The target is holo-[acyl-carrier-protein] synthase from Candidatus Kaiserbacteria.

Target sequence: MGKIAAPLGIGVDIEEIKRFRGKKLPRDERFLKTIFTPRELTYCFGKSDPGSHLAARFAAKEAAWKALTAAKKLNSHLAPFLRDVEILNETNGVPRMTFFSPKLRMRSASVSLAHSRTYAIAIVCVS

Starting minibinder sequence: GSEDITVEKLYEDEDMKSYYIKIGDEEFNVVALKEGDGFSLTAITPGGEFVERDVDAENIEDISEEEFIEQAEKLQKELEEALQ

The two are predicted to dock like this:
């Protein structure tokens, strides 16, 4: 039985990549900083298609918000949460989700990302 | 009040509308986001202080620029009161 324990919450989100396609720095910096951390922006804009990576991270943040609110560990709307969470890839390419708020920093989360040409999807399990 | 207000729309689609608003020397981001059948409207400072409410609008374009400004002013007032 071990640790096939149910997570505290599970969230999923799907996002249209076009929301972020064509965004660029510095032109769109003030908008993008409302959603993404500086490290996320550096990572995503280092890619050939920043829009898909930005959309995937936005999907992941919304999925985490859904998981946390469903588990009653967060009671704010989405907007203030967006900068309290960060998704960066480890050297092996695996995405890692980190929470900055004191209420959540003892939580752990698993995240999985995927995209097509048009959509990005994220699934988040919080424990 | 009598303070200068700067307003800049940052983004809009069917599910998100975002403004930068500066009142005097204080900066705010104010964001409307689709949540269920309505929208949330949240003003946020760079330090992470915020105030939010639900907006019962059918379409995001029905949330006026003035409502975004008023939300920033509400946060400004709450922060001023907290310092007293």
């Amino acid at each position: 039985m071990g640790k096939i324990a149910a997570p505290l919450g599970i969230g999923v989100d799907i996002e249209e990549i076009k929301r972020f396609r064509g965004k660029k720095l510095p032109r769109d910096e003030r908008f993008l900083k409302t959603i993404f951390t500086p490290r996320e922006l550096t990572y995503c804009f280092g890619k050939s298609d920043p829009g898909s990576h930005l959309a995937a991270r936005f999907a992941a943040k919304e999925a985490a918000w859904k998981a946390l609110t469903a588990a009653k560990k967060l009671n704010s709307h989405l907007a203030p949460f967006l900068r309290d969470v960060e998704i960066l890839n480890e050297t092996n390419g695996v995405p890692r989700m980190t929470f900055f708020s004191p209420k959540l920093r003892m939580r752990s989360a698993s995240v999985s990302l995927a995209h097509s040409r048009t959509y990005a999807i994220a699934i988040v399990c919080v424990s | 009040g009598s303070e200068d207000i700067t307003v800049e729309k940052l983004y809009e689609d069917e599910d998100m509308k975002s403004y930068y608003i500066k009142i005097g020397d204080e900066e705010f981001n104010v964001v409307a986001l689709k949540e269920g059948d309505g929208f949330s409207l949240t003003a946020i400072t760079p330090g992470g202080e915020f105030v939010e409410r639900d907006v019962d609008a059918e379409n995001i374009e029905d949330i006026s620029e003035e409502e975004f400004i008023e939300q920033a002013e509400k946060l400004q007032k709450e922060l001023e009161e907290a310092l007293q």

Every structure and binding outcome described here comes from computational prediction, and none has been measured.

## Design 1

Does Tyr11Trp/Ser40Arg/Arg53Lys, made in the starting binder, favour binding or disfavour it? It is predicted to disfavour it strongly.

Trp11 lies against target Arg19, Lys23 and Phe31, as the tyrosine did. Arg40 adds a hydrogen bond to target His77, and Lys53 makes no lasting contact. Elsewhere, binder Ile44 loses target Pro80, and binder Phe50 and Glu52 lose target Ser76. The long arginine may disturb its neighbours, though no mutation is tested alone. The starting binder remains the template, the design on which the next mutations are made.

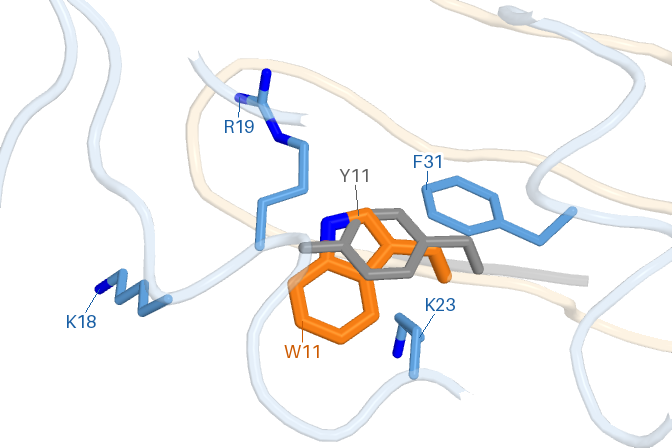
Tyr11Trp beside target Arg19, Lys23 and Phe31, with the old side chain gray, the new one orange and target residues blue. Each close-up shows one of several predicted models, with close polar atoms joined by dashes; the discussion ignores those that don't recur across predictions.

## Design 2

Does Tyr11His/Phe50Tyr improve complementarity at the interface with the target? Yes, predicted binding improves.

On the binder's first strand, His11 keeps the packing against target Arg19 and Phe31 and forms a hydrogen bond to target Lys23, which the tyrosine only rested against. On the fifth strand, Tyr50 keeps target Pro80 but gives up Ser76. A compact ring that can accept a hydrogen bond plausibly suits the lysine, although either mutation could account for the gain. Both are carried forward in the new template.

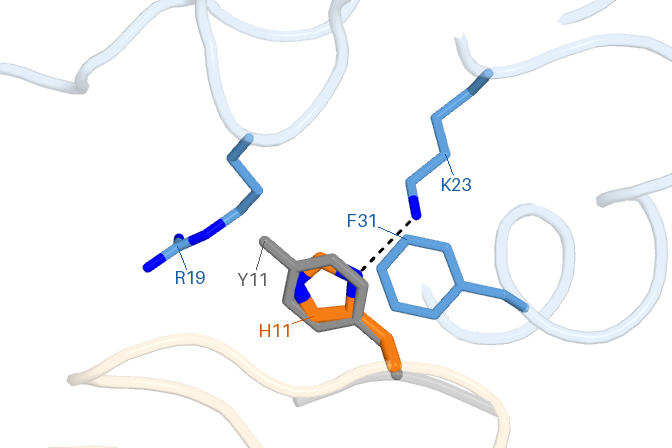
Tyr11His with target Arg19, Lys23 and Phe31.

## Design 3

Consider Asn29Ser/Ser40Lys/Glu52Lys. Does it raise, lower, or preserve binding to the target? It lowers predicted binding sharply.

Ser29 hardly reaches target Thr34, where the asparagine packed. Both lysines touch target His77, but the hydrogen bond from binder Glu52 to its backbone is gone. Binder Asp54 also loses its bond to that histidine, and binder Thr42 loses target Pro80. As in Design 1, a long, positive side chain at position 40 accompanies a large loss, suggesting a poor match beside the histidine. The template stands.

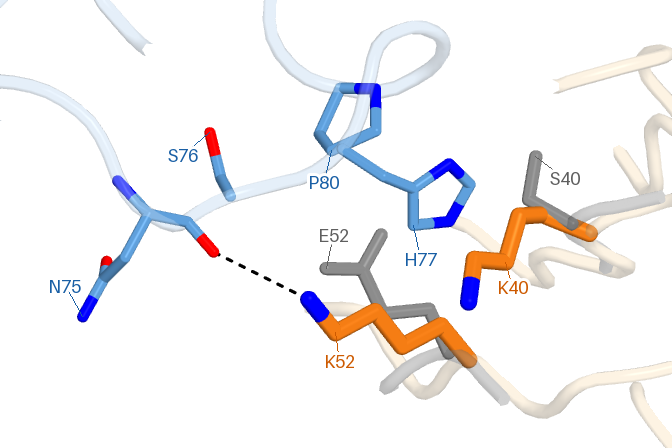
Glu52Lys and Ser40Lys near target Ser76, His77 and Pro80.

## Design 4

Does Tyr20Glu/Ser40Ala favour binding or disfavour it? It disfavours it heavily in the prediction.

In the template, binder Tyr20 rests against target Arg30 and binder Ser40 against target His77. A glutamate might seem a natural partner for the arginine, but this design cannot be placed reliably on the target, so its contacts are unknown. Losing the ring at position 20 is one possible cause. Neither mutation is kept.

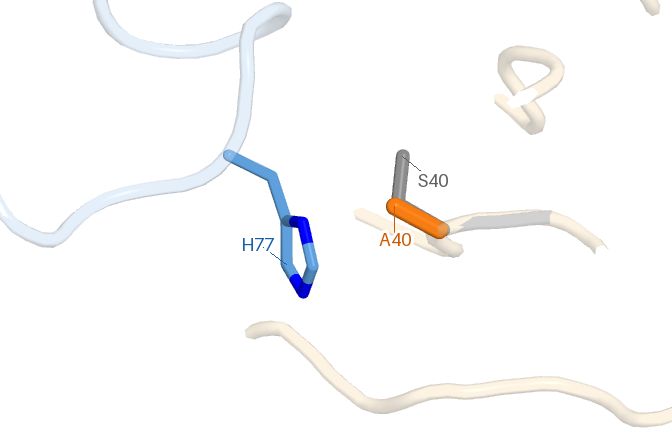
Ser40Ala beside target His77, overlaid on the template's pose.

## Design 5

Does Ser40Ala/Leu79Ile improve the fit to the target? No, computed binding is essentially unchanged.

Ala40 touches target His77 as the serine did, so the hydroxyl appears dispensable. Binder position 79, in the helix, has no stable target contact with either side chain. Since Ser40Ala is tolerated here, Tyr20Glu becomes the likelier cause of the loss in Design 4. The template is retained.

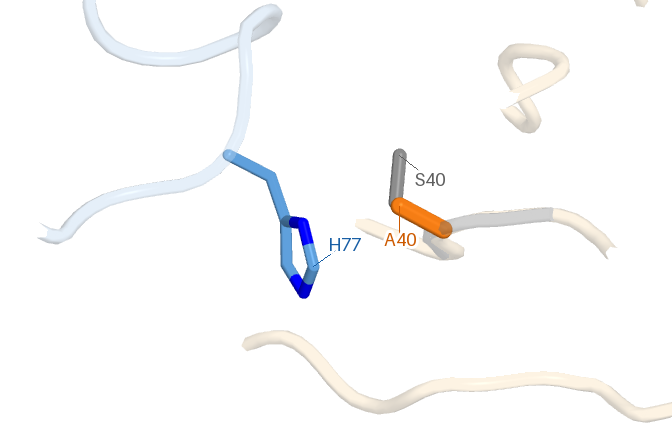
Ser40Ala next to target His77.

## Design 6

Consider Leu33His/Glu52Asp. Does it raise, lower, or preserve binding? It is predicted to preserve it.

On the third strand, His33 keeps the leucine's contacts with target Leu78 and Ala79 and also reaches target Phe58. The shorter Asp52 still touches target His77 but no longer bonds to its backbone. A gain and a loss may cancel, or both may matter little. The template does not change.

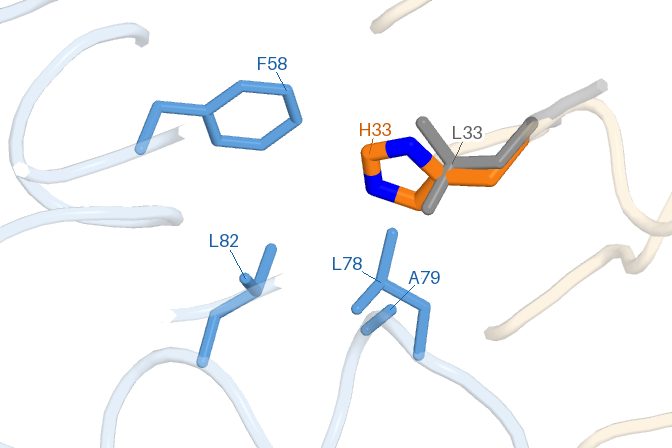
Leu33His among target Phe58, Leu78, Ala79 and Leu82.

## Design 7

Does Leu33Phe/Thr42Phe/Tyr50Met favour binding or disfavour it? It strongly disfavours modelled binding.

The template's Leu33, Thr42 and Tyr50 together cover target Leu78, Ala79 and Pro80, where a loop runs into a helix. No dependable complex emerges for the mutant. Two new phenyl rings may be too bulky for this stretch, but their effect cannot be separated from losing the ring at position 50. All three mutations are dropped.

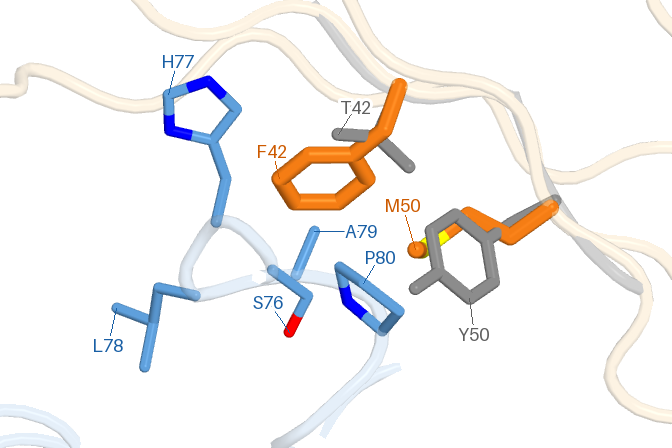
Tyr50Met and Thr42Phe, superimposed on the template's pose near target Leu78, Ala79 and Pro80.

## Design 8

Does Glu8Leu/Asp13Asn/Glu35Gln improve complementarity at the interface? No, predicted binding becomes much worse.

In the template, binder Glu8 and Asp13 form salt bridges with target Arg30 and Arg19, respectively. Binder Glu35 lies against target Trp65 and hydrogen-bonds to target His77 and the backbone of Leu78. The mutant's placement is too uncertain to show what survives. Removing three negative charges probably weakens the match to a surface bearing several basic residues. The template stays.

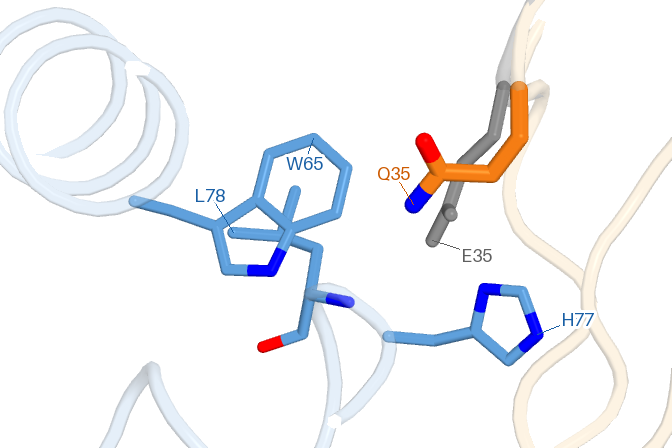
Glu35Gln, laid over the template's pose, with target Trp65, His77 and Leu78.

## Design 9

Consider Leu10Ile/Tyr50Val/Glu52Leu. Does it raise, lower, or preserve binding? It lowers computed binding by a wide margin.

Ile10 still meets target Arg30 and Phe31, Val50 meets target Pro80, and Leu52 meets target His77. The hydrogen bond to that histidine's backbone disappears, as does the contact between binder Ser18 and target Phe31. Design 6 loses the same hydrogen bond without evident cost, so the contacts do not readily explain so large a drop. The mutations are discarded.

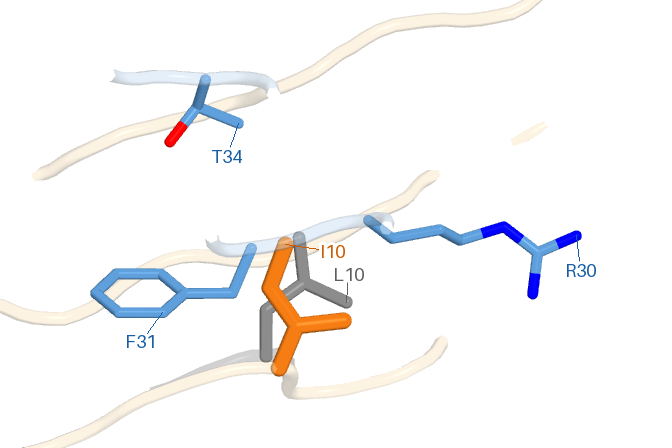
Leu10Ile with target Arg30, Phe31 and Thr34.

## Design 10

Does Tyr20Phe/Glu52Ser favour binding or disfavour it? Neither, it seems from the prediction.

Phe20 sits against target Arg30 as the tyrosine did, suggesting that the ring matters more than its hydroxyl. Ser52 stays in touch with target His77, although the hydrogen bonds to that residue from binder positions 52 and 54 are both lost. They appear not to be essential. The template is unchanged.

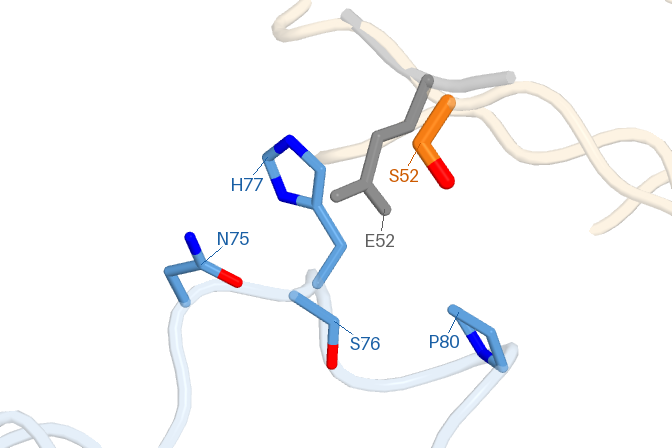
Glu52Ser near target Ser76, His77 and Pro80.

## Design 11

Does Leu10Val/Ser18Arg/Asn29Tyr improve complementarity with the target? No, modelled binding worsens greatly.

The original residues, on three neighbouring strands, face the target helix carrying Arg30, Phe31 and Thr34. The mutant yields no trustworthy arrangement to inspect. Arg18 could bring unwelcome positive charge near target Arg30, Tyr29 could crowd the helix, and Val10 offers less reach, but these are inferences. None is carried forward.

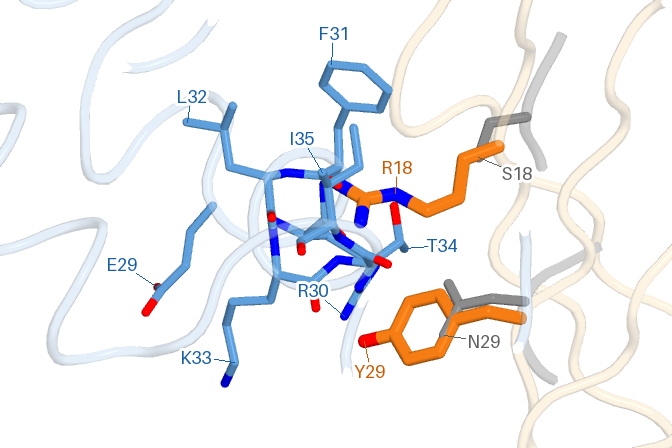
Ser18Arg and Asn29Tyr, overlaid on the template's pose beside target Arg30, Phe31 and Thr34.

## Design 12

Consider Leu10Phe/Glu35Lys. Does it raise, lower, or preserve binding? It is expected to lower it steeply.

The binding geometry is again unresolved. Phenylalanine adds bulk where binder Leu10 fits against target Arg30 and Phe31. Lysine reverses the charge of binder Glu35, and its side chain cannot accept hydrogen bonds from target His77 or the Leu78 backbone. Either change could be responsible, and the template stands.

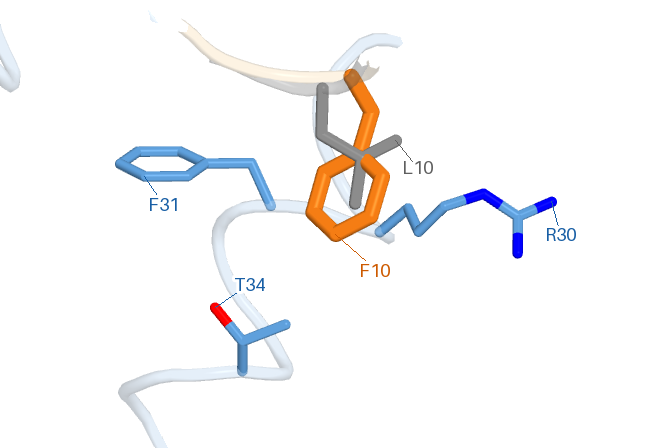
Leu10Phe with target Arg30, Phe31 and Thr34.

## Design 13

Does Ser40Ala/Arg53Ile favour binding or disfavour it? Apparently neither, as predicted binding hardly moves.

Ala40 again touches target His77, while Ile53 gives up the arginine's glancing contact with it. Elsewhere, gains include a salt bridge from binder Asp15 to target Arg19 and packing of binder Tyr50 against target Ala79. Binder Thr42 and Ile44 lose some packing, and Glu52 loses its hydrogen bond. These shifts may balance out. The template is kept.

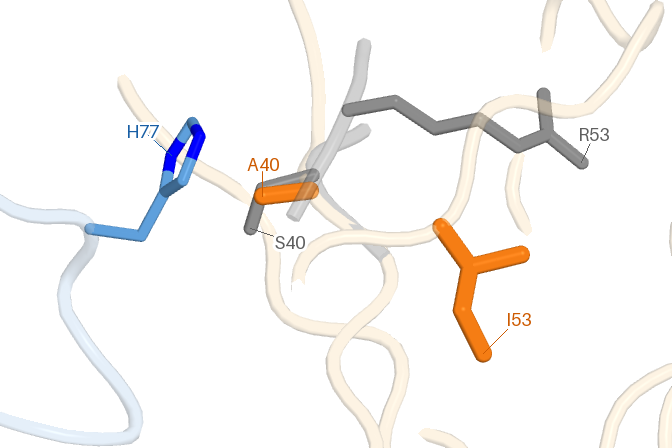
Ser40Ala and Arg53Ile around target His77.

## Design 14

Does Asp15Tyr/Tyr20Phe improve complementarity at the interface? No, modelled binding stays about level.

In a binder loop, Tyr15 rests against target Arg19, which the aspartate only grazed. Binder Asp13 gains packing against that arginine while binder Met16 loses it, so contact may simply be redistributed. Phe20 once more stands in for tyrosine at target Arg30. Neither mutation is adopted.

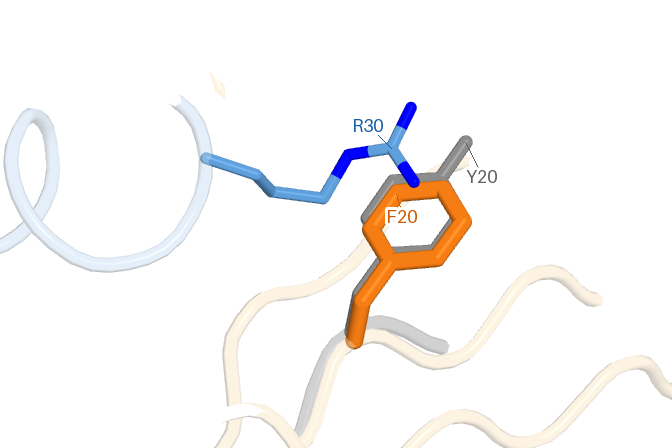
Tyr20Phe beside target Arg30.

## Design 15

Consider Ser18Phe/Val31Trp/Glu35Thr. Does it raise, lower, or preserve binding? It roughly preserves predicted binding.

Binder Val31 scarcely reached target Ala79, whereas Trp31 spans target Phe31, Thr34, Ile35, Ala79 and Leu82. Binder Phe18 keeps target Phe31 and adds Thr34, though binder Leu10 loses target Phe31. Meanwhile, Thr35 forfeits the glutamate's hydrogen bonds and its packing against target Trp65. New hydrophobic contact may compensate for lost polar bonds, but neither effect is isolated. The template remains.

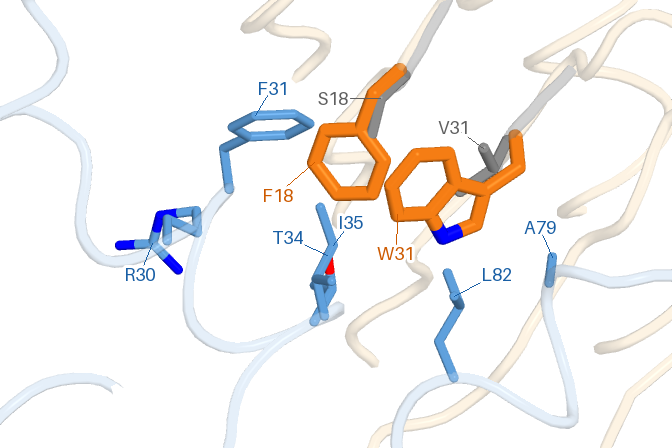
Val31Trp and Ser18Phe with target Phe31, Thr34, Ile35, Ala79 and Leu82.

## Design 16

Does Asp15Lys/Asn29Asp/Glu52Ser favour binding or disfavour it? It is predicted to favour it.

Asp29 keeps the contact with target Thr34 and adds packing and a salt bridge with target Arg30. That arginine also pairs with binder Glu27 and lets go of binder Glu8. Lys15 lies against target Arg19 despite their like charges, and Ser52 touches target His77 without the backbone hydrogen bond. Binder Glu35 gains packing with target Leu78, while binder Met16 and Thr42 lose target Arg19 and Pro80, respectively.

The acidic pair on the third strand is a plausible source of the gain, though Asn29Asp is not tested alone. All three mutations enter the template.

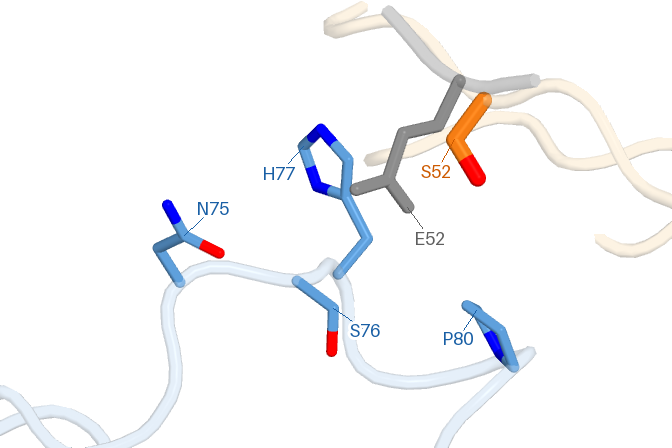
Glu52Ser with target Asn75, Ser76, His77 and Pro80.

## Design 17

Does Ser40Ala/Thr42Ser improve the fit at the interface? No, computed binding is about the same.

On the fourth strand, Ala40 maintains contact with target His77. Ser42, lacking threonine's methyl group, only brushes target His77, Ala79 and Pro80. Binder Val31 and Ile44 now settle against target Ala79, perhaps replacing the threonine's packing there. The template is left as it is.

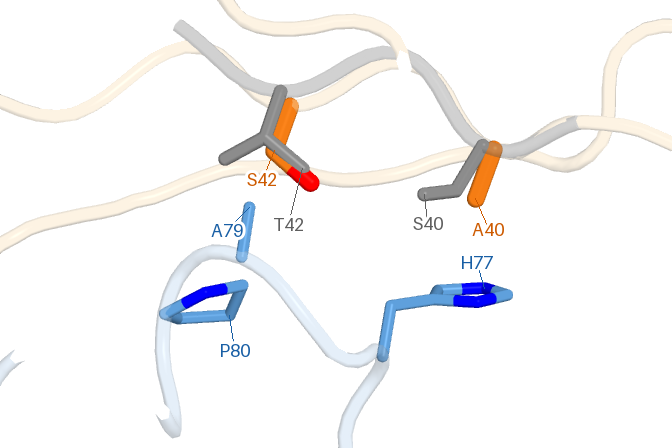
Thr42Ser and Ser40Ala near target His77, Ala79 and Pro80.

## Design 18

Consider Ser2Asn/Glu12Gln. Does it raise, lower, or preserve binding to the target? It is expected to preserve it.

Binder position 2 is in a loop and position 12 is on the first strand. Neither has a persistent target contact before or after mutation, which fits the lack of a clear effect. The mutations are not retained.

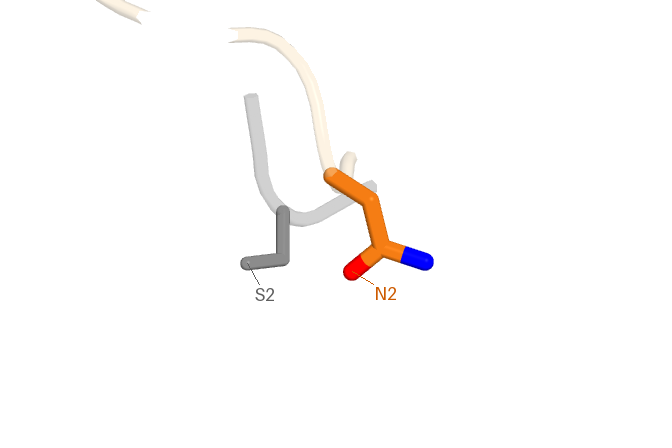
Ser2Asn, with no target residue close enough to draw.

## What the target wants

The best design overall is Design 16, which carries Tyr11His/Asp15Lys/Asn29Asp/Phe50Tyr/Glu52Ser and is predicted to bind far better than the start, with a confidently modelled interface.

Final sequence: GSEDITVEKLHEDEKMKSYYIKIGDEEFDVVALKEGDGFSLTAITPGGEYVSRDVDAENIEDISEEEFIEQAEKLQKELEEALQ

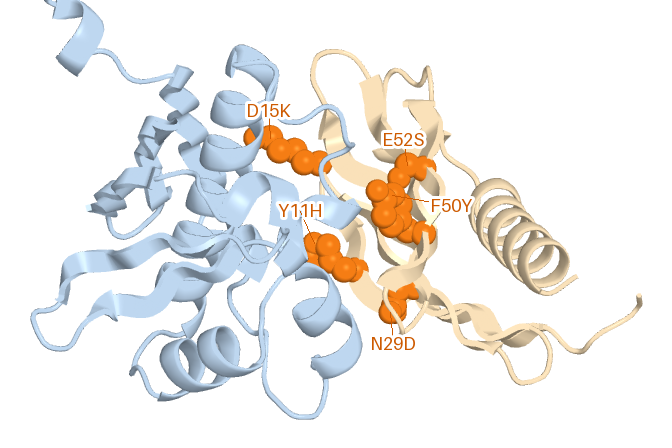
The whole final complex, with the target pale blue, the binder pale orange and side chains that differ from the start as orange spheres.

The predictions favour a binder sheet that offers acidic partners to the target's arginines: Asp13 for target Arg19, and Glu27 and Asp29 for target Arg30. Binder His11 adds a hydrogen bond to target Lys23. Position 20 appears to need an aromatic ring against target Arg30, either tyrosine or phenylalanine.

They also favour hydrophobic packing, with binder Leu10 and Met16 on target Phe31, binder Leu33 on target Leu78 and Ala79, and a ring at position 50 on target Pro80. Histidine is tolerated at position 33. Binder Glu35 supplies hydrogen bonds to target His77 and Leu78, and its replacement is tolerated only in the design that adds large aromatics at positions 18 and 31. Near target His77, serine or alanine suits position 40, and serine, aspartate or glutamate suits position 52.

The predictions argue against long, positive side chains at position 40, glutamate at 20, phenylalanines at both 33 and 42, and removing several interface acids at once. Every design that replaces Leu10 also fares much worse. Because each design combines mutations, these preferences at single positions remain inferences.